# Designing a minibinder along the strand edge of a YcxB-like protein

A tryptophan stands out from an exposed β-strand, with other aromatic rings around it and arginines at the rim of the patch. This is the binding site on our target, a YcxB-like domain-containing protein from Xanthomonas.

Target sequence: MAAPGYAAPPFLEIALEKPLTVTLEAAFAGLTFLPWFAWAHNSLNPMLILHADHVEYRVLRTRTRPYREIASVDYRKAWGTENVVLAFQGAKTTFIANTGLRRRTREAIAFLQQQGCPLSARAQALMLPRSP

Starting minibinder, 94 residues: EIFIFAFYDEENGEAYFFYFDEDEVERKIEKIADPKQRRQFRAILRIFDEALEDDGDDAIEELLEEGGITPDVITALIALLLDDSDAFFSLDAQ

Modelled complex:
Amino acid sequence: MAAPGYAAPPFLEIALEKPLTVTLEAAFAGLTFLPWFAWAHNSLNPMLILHADHVEYRVLRTRTRPYREIASVDYRKAWGTENVVLAFQGAKTTFIANTGLRRRTREAIAFLQQQGCPLSARAQALMLPRSP
Amino acid sequence: EIFIFAFYDEENGEAYFFYFDEDEVERKIEKIADPKQRRQFRAILRIFDEALEDDGDDAIEELLEEGGITPDVITALIALLLDDSDAFFSLDAQ
Repeated sequence: MAAPGYAAPPFLEIALEKPLTVTLEAAFAGLTFLPWFAWAHNSLNPMLILHADHVEYRVLRTRTRPYREIASVDYRKAWGTENVVLAFQGAKTTFIANTGLRRRTREAIAFLQQQGCPLSARAQALMLPRSP
Repeated sequence: EIFIFAFYDEENGEAYFFYFDEDEVERKIEKIADPKQRRQFRAILRIFDEALEDDGDDAIEELLEEGGITPDVITALIALLLDDSDAFFSLDAQ
């Protein structure tokens, strides 16, 4: 009797999904009530890795949060920077990731959108195709 | 150790980056005549350090609950650090 079901169980397929490592130029901590301000120490290794069920990120120390704790994904463009801004449920600190490239920023935000993270108006606008 | 402060002027699409030695920041604070303001500024800087750790949200809530530490006080500290600074400015500011 042939065994046609060689496909891996669904939980193994989820475990095999490759994370998205977002190339960053810099990362900062911010405040929800002072959105124009951010800070960091001299961080040599900023990091943003989007896993199947959680975000892993670092300004100074590595942190993780399940996607349900992300209250908002925002896009911030300023001269010389292209940023993903993550705000978290019940928190006043934010994570600000400068990817340096609009393409990198769009890719990260698209991944977060696919995980059900709420997008700000600016992030939603970035996801739209260019008008003909 | 170096503090990096970033400022985003979204209306003009500009960003400004300033780099401060921790000793330089302390020297600027020590020149403040009002001891209450010195204590507030040191508390803010301690909290900025702690907010980069796993307990940062608790640290920020503690900062806001201390009397006299408001967004305006944080803004005043930022203005002090920017005064006469030789730190990096936005490319648009050059």

Every structure and every verdict on binding here comes from a prediction, with nothing measured.

The tryptophan is the target's W39. Strand 1 of the binder runs alongside it, making backbone hydrogen bonds to target W36, A38, A40 and N42. Binder helix 2 covers target W39, while helices 3 and 4 meet the hydrophobic stretch around target F33. Each variant is compared with the template, the best design so far, which at first is the starting sequence.

## The paired strand and the binder's tail

In strand 1, binder F5 lies against target F37 and W39. What does F5→H do?

Result: The variant is far less likely to bind, by the model, and F5 stays. Histidine loses target F37 and only grazes F28, A38, W39 and A40. The backbone hydrogen bond between binder I2 and target N42 also goes. A smaller, more polar ring probably fills this aromatic patch too poorly to hold the strand in place.

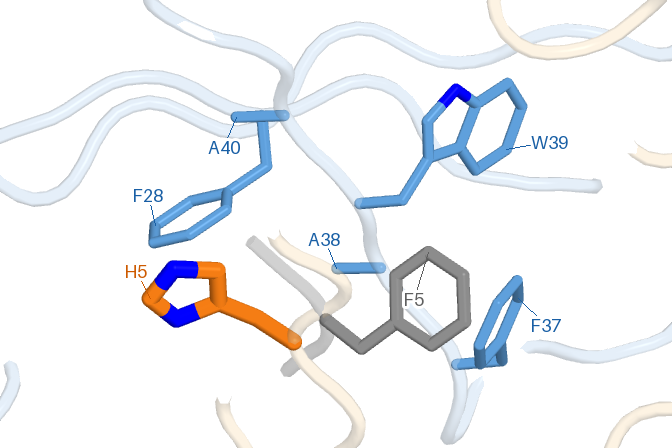
Binder F5→H beside target F37, A38 and W39, with the old side chain in gray, the new one in orange and target residues in blue. These views use one predicted model apiece and draw its polar contacts as dashes; the discussion ignores those that don't recur across predictions.

Binder L91, in a loop near the C-terminus, touches target W79. How does the larger side chain of L91→F fare?

Result: The predicted chance of binding is about the same, so the template keeps leucine. Phenylalanine gives up target W79 and finds no lasting partner. Since that costs nothing evident, the tail's contact seems to contribute little.

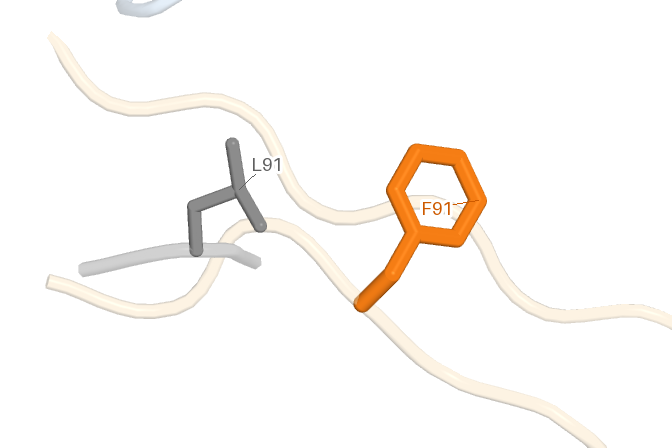
Binder L91→F, with the old binder laid onto the new pose and no target residue close enough to be drawn.

Back in strand 1, binder F7 rests on target W36 and F37. What follows from F7→I?

Result: By the model, this variant is more likely to bind, and it becomes the template. Isoleucine keeps target W36 but loses F37, so the contacts alone do not explain the gain. Side chains branched at the β-carbon favor strand conformations, and isoleucine may steady the segment that pairs with the target.

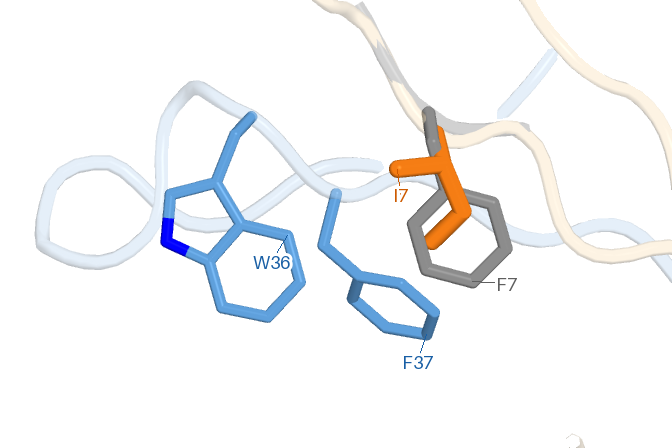
Binder F7→I next to target W36 and F37.

## Helix 2 and strand 1 on the aromatic patch

Binder F48, in helix 2, sits against target F37 and W39 and makes a backbone hydrogen bond with W39. What happens with F48→R?

Result: Binding becomes much less likely in the model, and the mutation is dropped. Arginine still lies along target W39, but the F37 contact and the hydrogen bond disappear. Binder L52 also leaves target H41 and V59, and binder D57 loses its salt bridge to target R65. New contacts elsewhere, such as binder I74 with target F37, do not compensate. A flexible, charged chain is probably a poor substitute for a ring in this nonpolar setting.

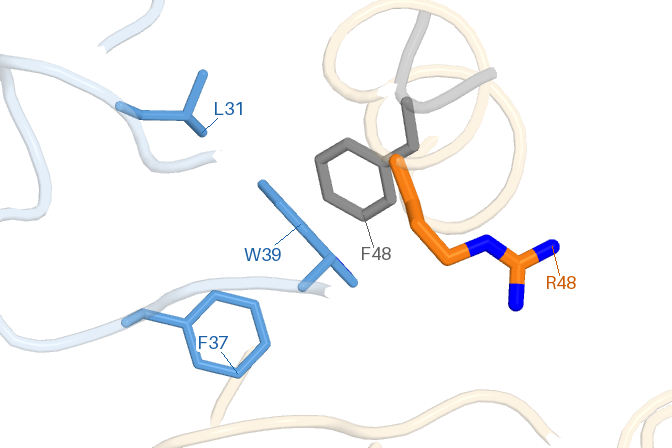
Binder F48→R among target L31, F37 and W39.

One helical turn along, binder L52 touches target W39, A40, H41, V59 and L60. Does moving its branch point with L52→I matter?

Result: The model finds the variant about as likely to bind as the template, which keeps L52. Isoleucine loses target H41 and holds the rest. The nonpolar cover over target W39, V59 and L60 survives, and that may be what counts here.

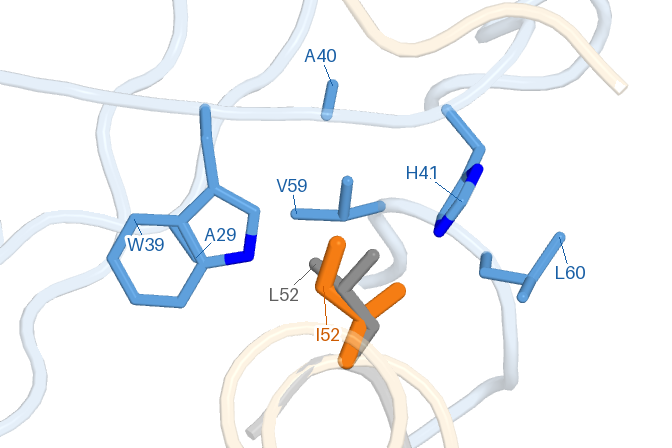
Binder L52→I with target W39, A40, H41, V59 and L60.

Binder Y8, in strand 1, pairs its backbone with target W36 and leans on W36 and R76. What comes of Y8→W?

Result: The modelled likelihood of binding hardly moves, and tyrosine stays. Tryptophan preserves those interactions and extends to target A78, T81 and N83, while binder I4 loses touch with target F28. Reaching more of the target does not by itself improve a prediction.

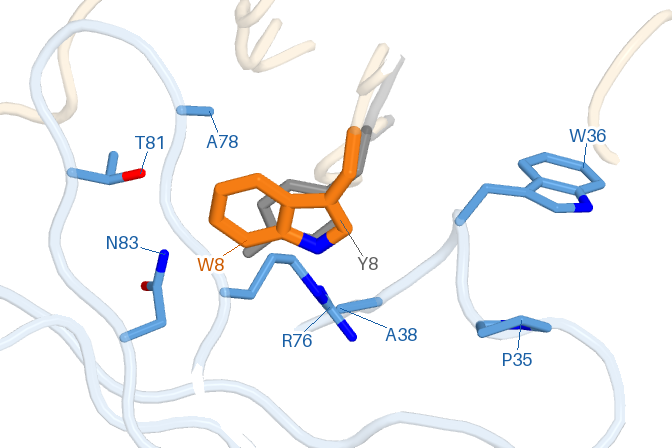
Binder Y8→W with target W36, R76, A78, T81 and N83.

What if binder position 48 carries a small, uncharged side chain that favors helices, as in F48→A?

Result: This variant is far less likely to bind, according to the model, and F48 remains. Alanine keeps both the hydrogen bond and a contact with target W39, but cannot reach F37. Binder L52 comes away from target W39 and H41, and binder I60 from target K92. Arginine and alanine both lose target F37 and disturb binder L52, which suggests that the missing ring is the common problem, whatever the replacement's charge.

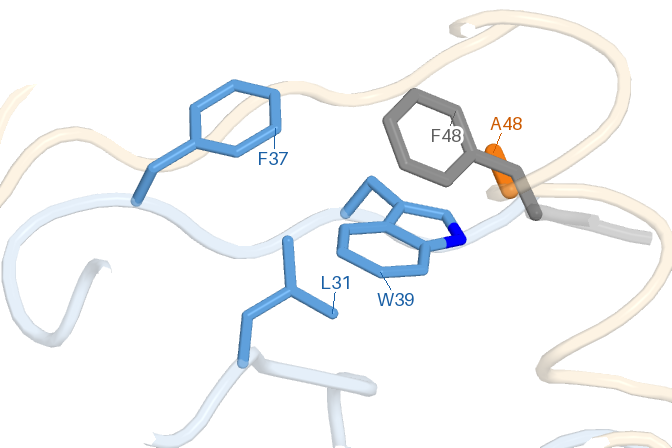
Binder F48→A among target L31, F37 and W39.

In the middle of strand 1, binder A6 touches target F28 and A38 and pairs with the A38 backbone. How does a charge fare there, with A6→E?

Result: The model rates the variant more likely to bind, so E6 joins I7 in the template. Glutamate keeps target F28 and the backbone bond, though it no longer nestles against A38. Elsewhere, binder Y8 gains target A78 and binder L91 gains target F28, while binder E10 loses its salt bridge to target R76 and binder I60 leaves target T93. The new glutamate forms no salt bridge with the target, and these mixed shifts offer no clear reason for the gain.

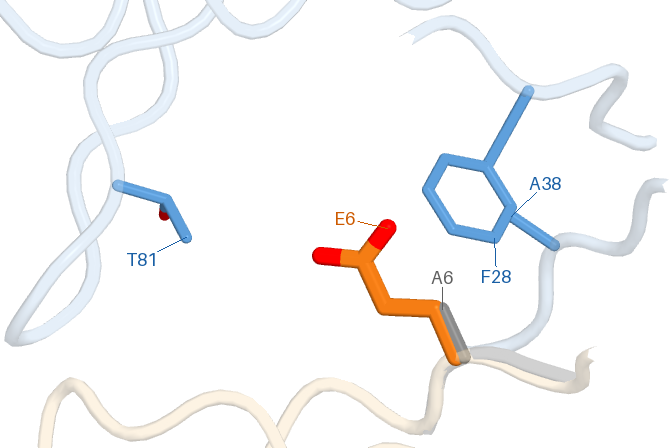
Binder A6→E near target F28, A38 and T81.

## Around the edges of the aromatic patch

Binder E14, in strand 2, only brushes target A78 and W79. What does reversing its charge with E14→R do?

Result: Predicted binding is about as likely as before, and E14 is retained. Arginine skims the same target residues, and binder I60 regains target T93. The position probably lies too far out for either charge to matter much.

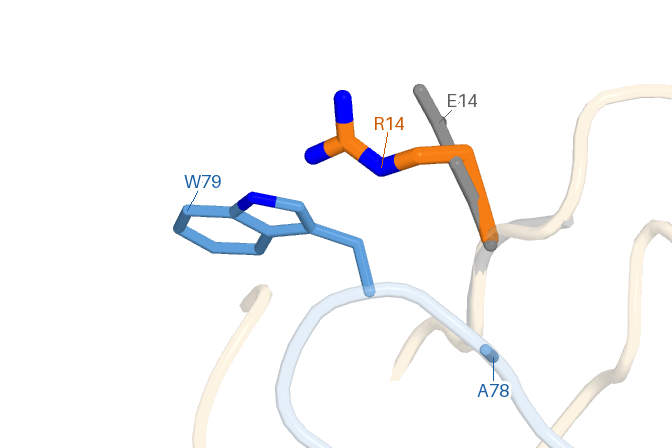
Binder E14→R beside target A78 and W79.

How does helix 2 respond to an aromatic ring at binder position 52, with L52→F?

Result: The variant comes out level with the template in its computed chance of binding, so leucine stays. Phenylalanine trades target A40 for A29 and keeps W39, H41, V59 and L60. Binder I7 picks up target F37, but binder I4 loses target H41 and N42, and binder I60 loses target L31. Taken with the isoleucine variant, this suggests room for several hydrophobic shapes.

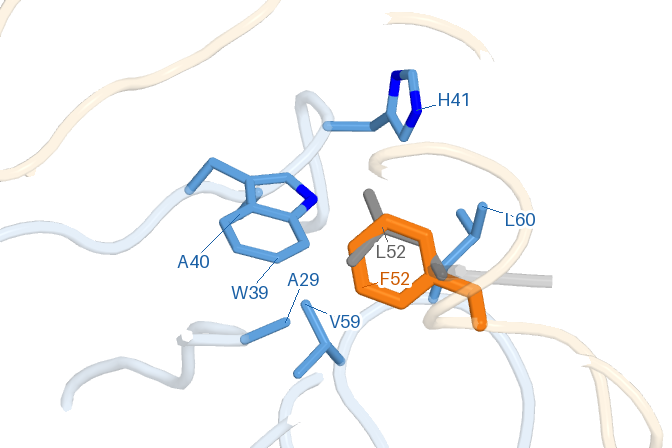
Binder L52→F with target A29, W39, H41, V59 and L60.

What is the effect of removing the hydroxyl from binder Y8, with Y8→F?

Result: By the model, binding is neither more nor less likely, and the template is unchanged. Phenylalanine keeps the backbone bond to target W36 and the contacts with W36 and R76, losing only A78. The hydroxyl appears dispensable.

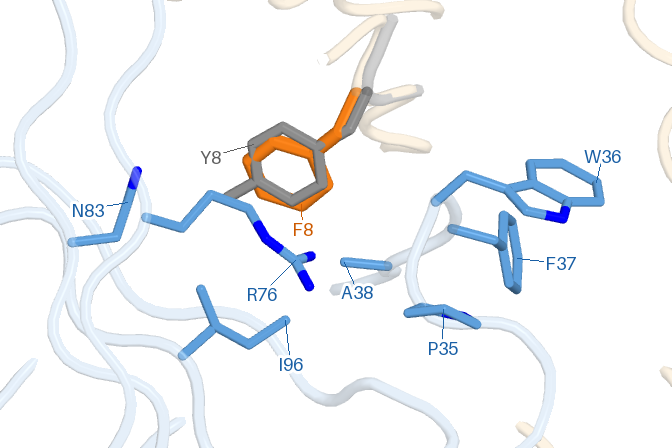
Binder Y8→F with target W36, R76 and N83.

## The basic rim and the strand pairing

Binder G56, in the loop before helix 3, lies just within reach of target R63 and T93. What does the more rigid G56→P bring?

Result: The predicted likelihood of binding stays much the same, and glycine is kept. Proline settles against both target residues, and binder E1 gains a hydrogen bond to target H41. Binder E53 exchanges its salt bridge with target R61 for a backbone hydrogen bond. A closer fit at this rim seems to add little overall.

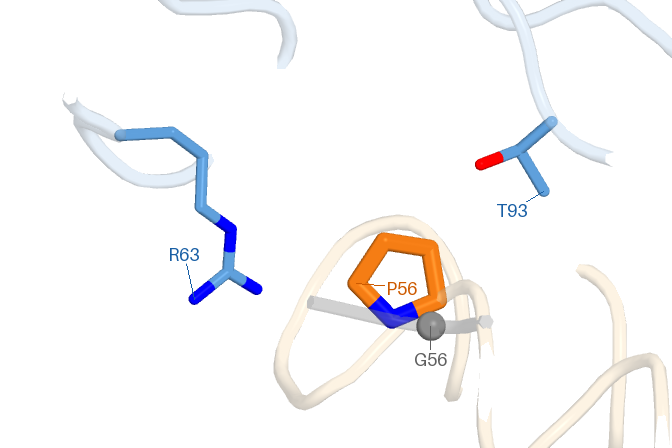
Binder G56→P next to target R63 and T93.

At the start of strand 1, binder I2 touches target N42 and pairs with its backbone. How does the more polar I2→T compare?

Result: The model sees no real change in the chance of binding, and I2 stays. Threonine makes the same contacts. It is also β-branched, and the hydrogen bond belongs to the main chain, which may explain the tolerance.

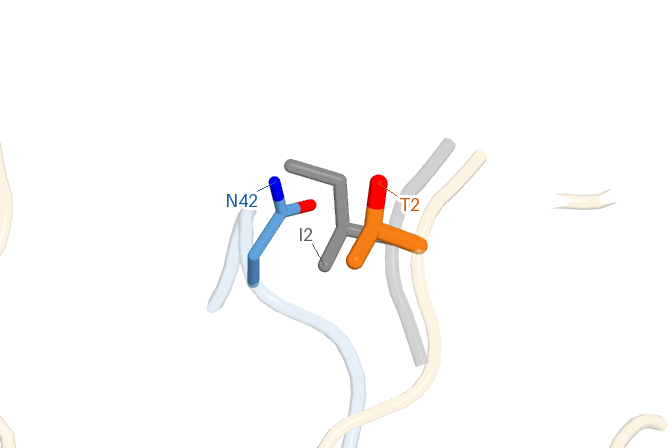
Binder I2→T beside target N42.

Binder E53, at the end of helix 2, touches target L60 and forms a salt bridge with R61. What happens when E53→D shortens it?

Result: Variant and template are about equally likely to bind in the model, so glutamate remains. Aspartate leaves target L60, lies against R61 and keeps the salt bridge. Either acid appears long enough to reach this arginine.

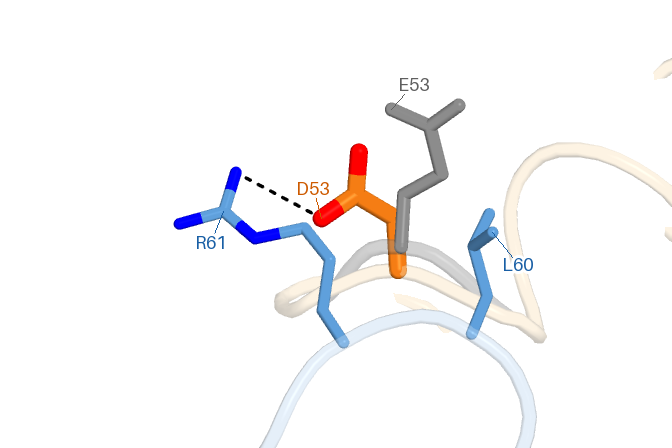
Binder E53→D with target L60 and R61.

With E6 now in the binder's strand 1, what does Y8→W do?

Result: Once again the modelled chance of binding holds steady, and the mutation is not carried forward. Tryptophan keeps the backbone bond and the contacts with target W36 and R76, this time trading A78 for R122. Binder E53 loses its salt bridge to target R61. The ring's outer partners differ between templates without changing the outcome, so they are probably incidental.

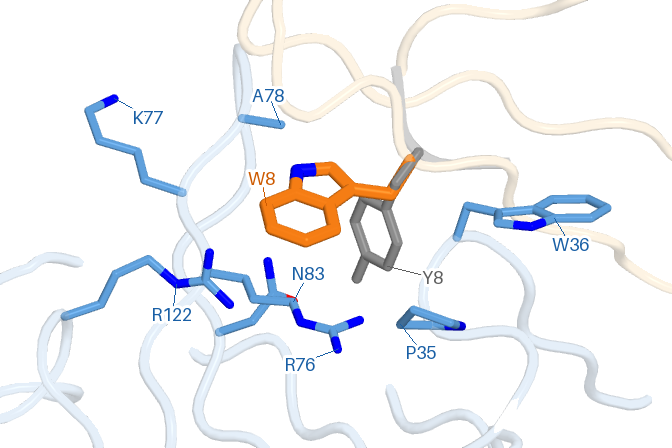
Binder Y8→W with target W36, R76, A78 and R122.

Lysine offers a long hydrocarbon stem with a charged tip. How does it fare in the binder's strand 1, as F5→K?

Result: The model makes this variant much less likely to bind, and F5 is kept. Lysine touches target F37 but loses W39. Binder F3 and I4 both part from target H41, and binder D49 loses its hydrogen bond to that histidine. As with F5→H, a more polar replacement seems to loosen the grip on target W39 and unsettle the strand beyond it.

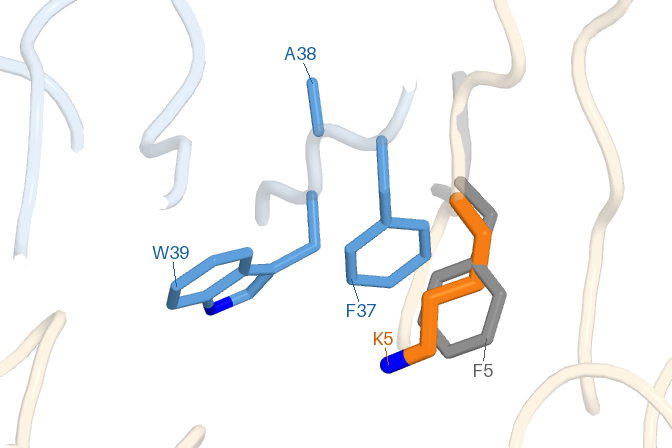
Binder F5→K beside target F37, A38 and W39.

## The whole interface

The best design carries F7→I + A6→E. By the model it is far more likely to bind than the starting design, and its interface is predicted with confidence.

Final sequence: EIFIFEIYDEENGEAYFFYFDEDEVERKIEKIADPKQRRQFRAILRIFDEALEDDGDDAIEELLEEGGITPDVITALIALLLDDSDAFFSLDAQ

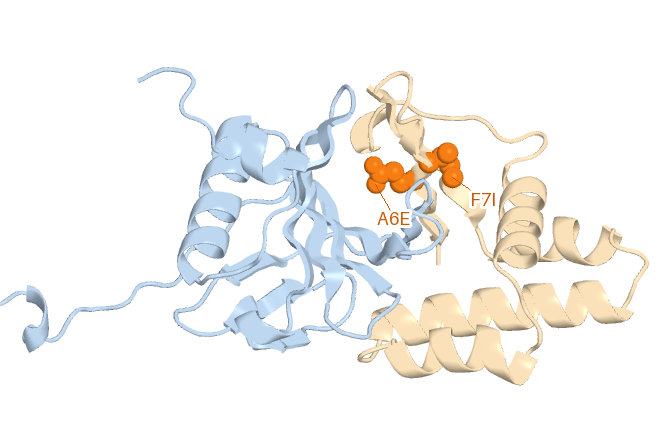
The final complex, with the target in pale blue, the binder in pale orange and the side chains from A6→E + F7→I as orange spheres.

So what does this target want from a binder? The predictions favor a strand paired with the target's backbone from W36 to N42, with phenylalanines at binder positions 5 and 48, each meeting both target F37 and W39. Within that strand they prefer glutamate to alanine at position 6 and isoleucine to phenylalanine at position 7, for reasons the contacts leave open.

Around this center the model allows more freedom. Binder position 52 accepts the hydrophobic leucine, isoleucine or phenylalanine, position 8 accepts tyrosine, phenylalanine or tryptophan, and position 53 takes either acid opposite target R61. The mutations tried at binder positions 2, 14, 56 and 91 make little difference. What the predictions disfavor is a small, polar or charged side chain in place of either ring at binder positions 5 and 48.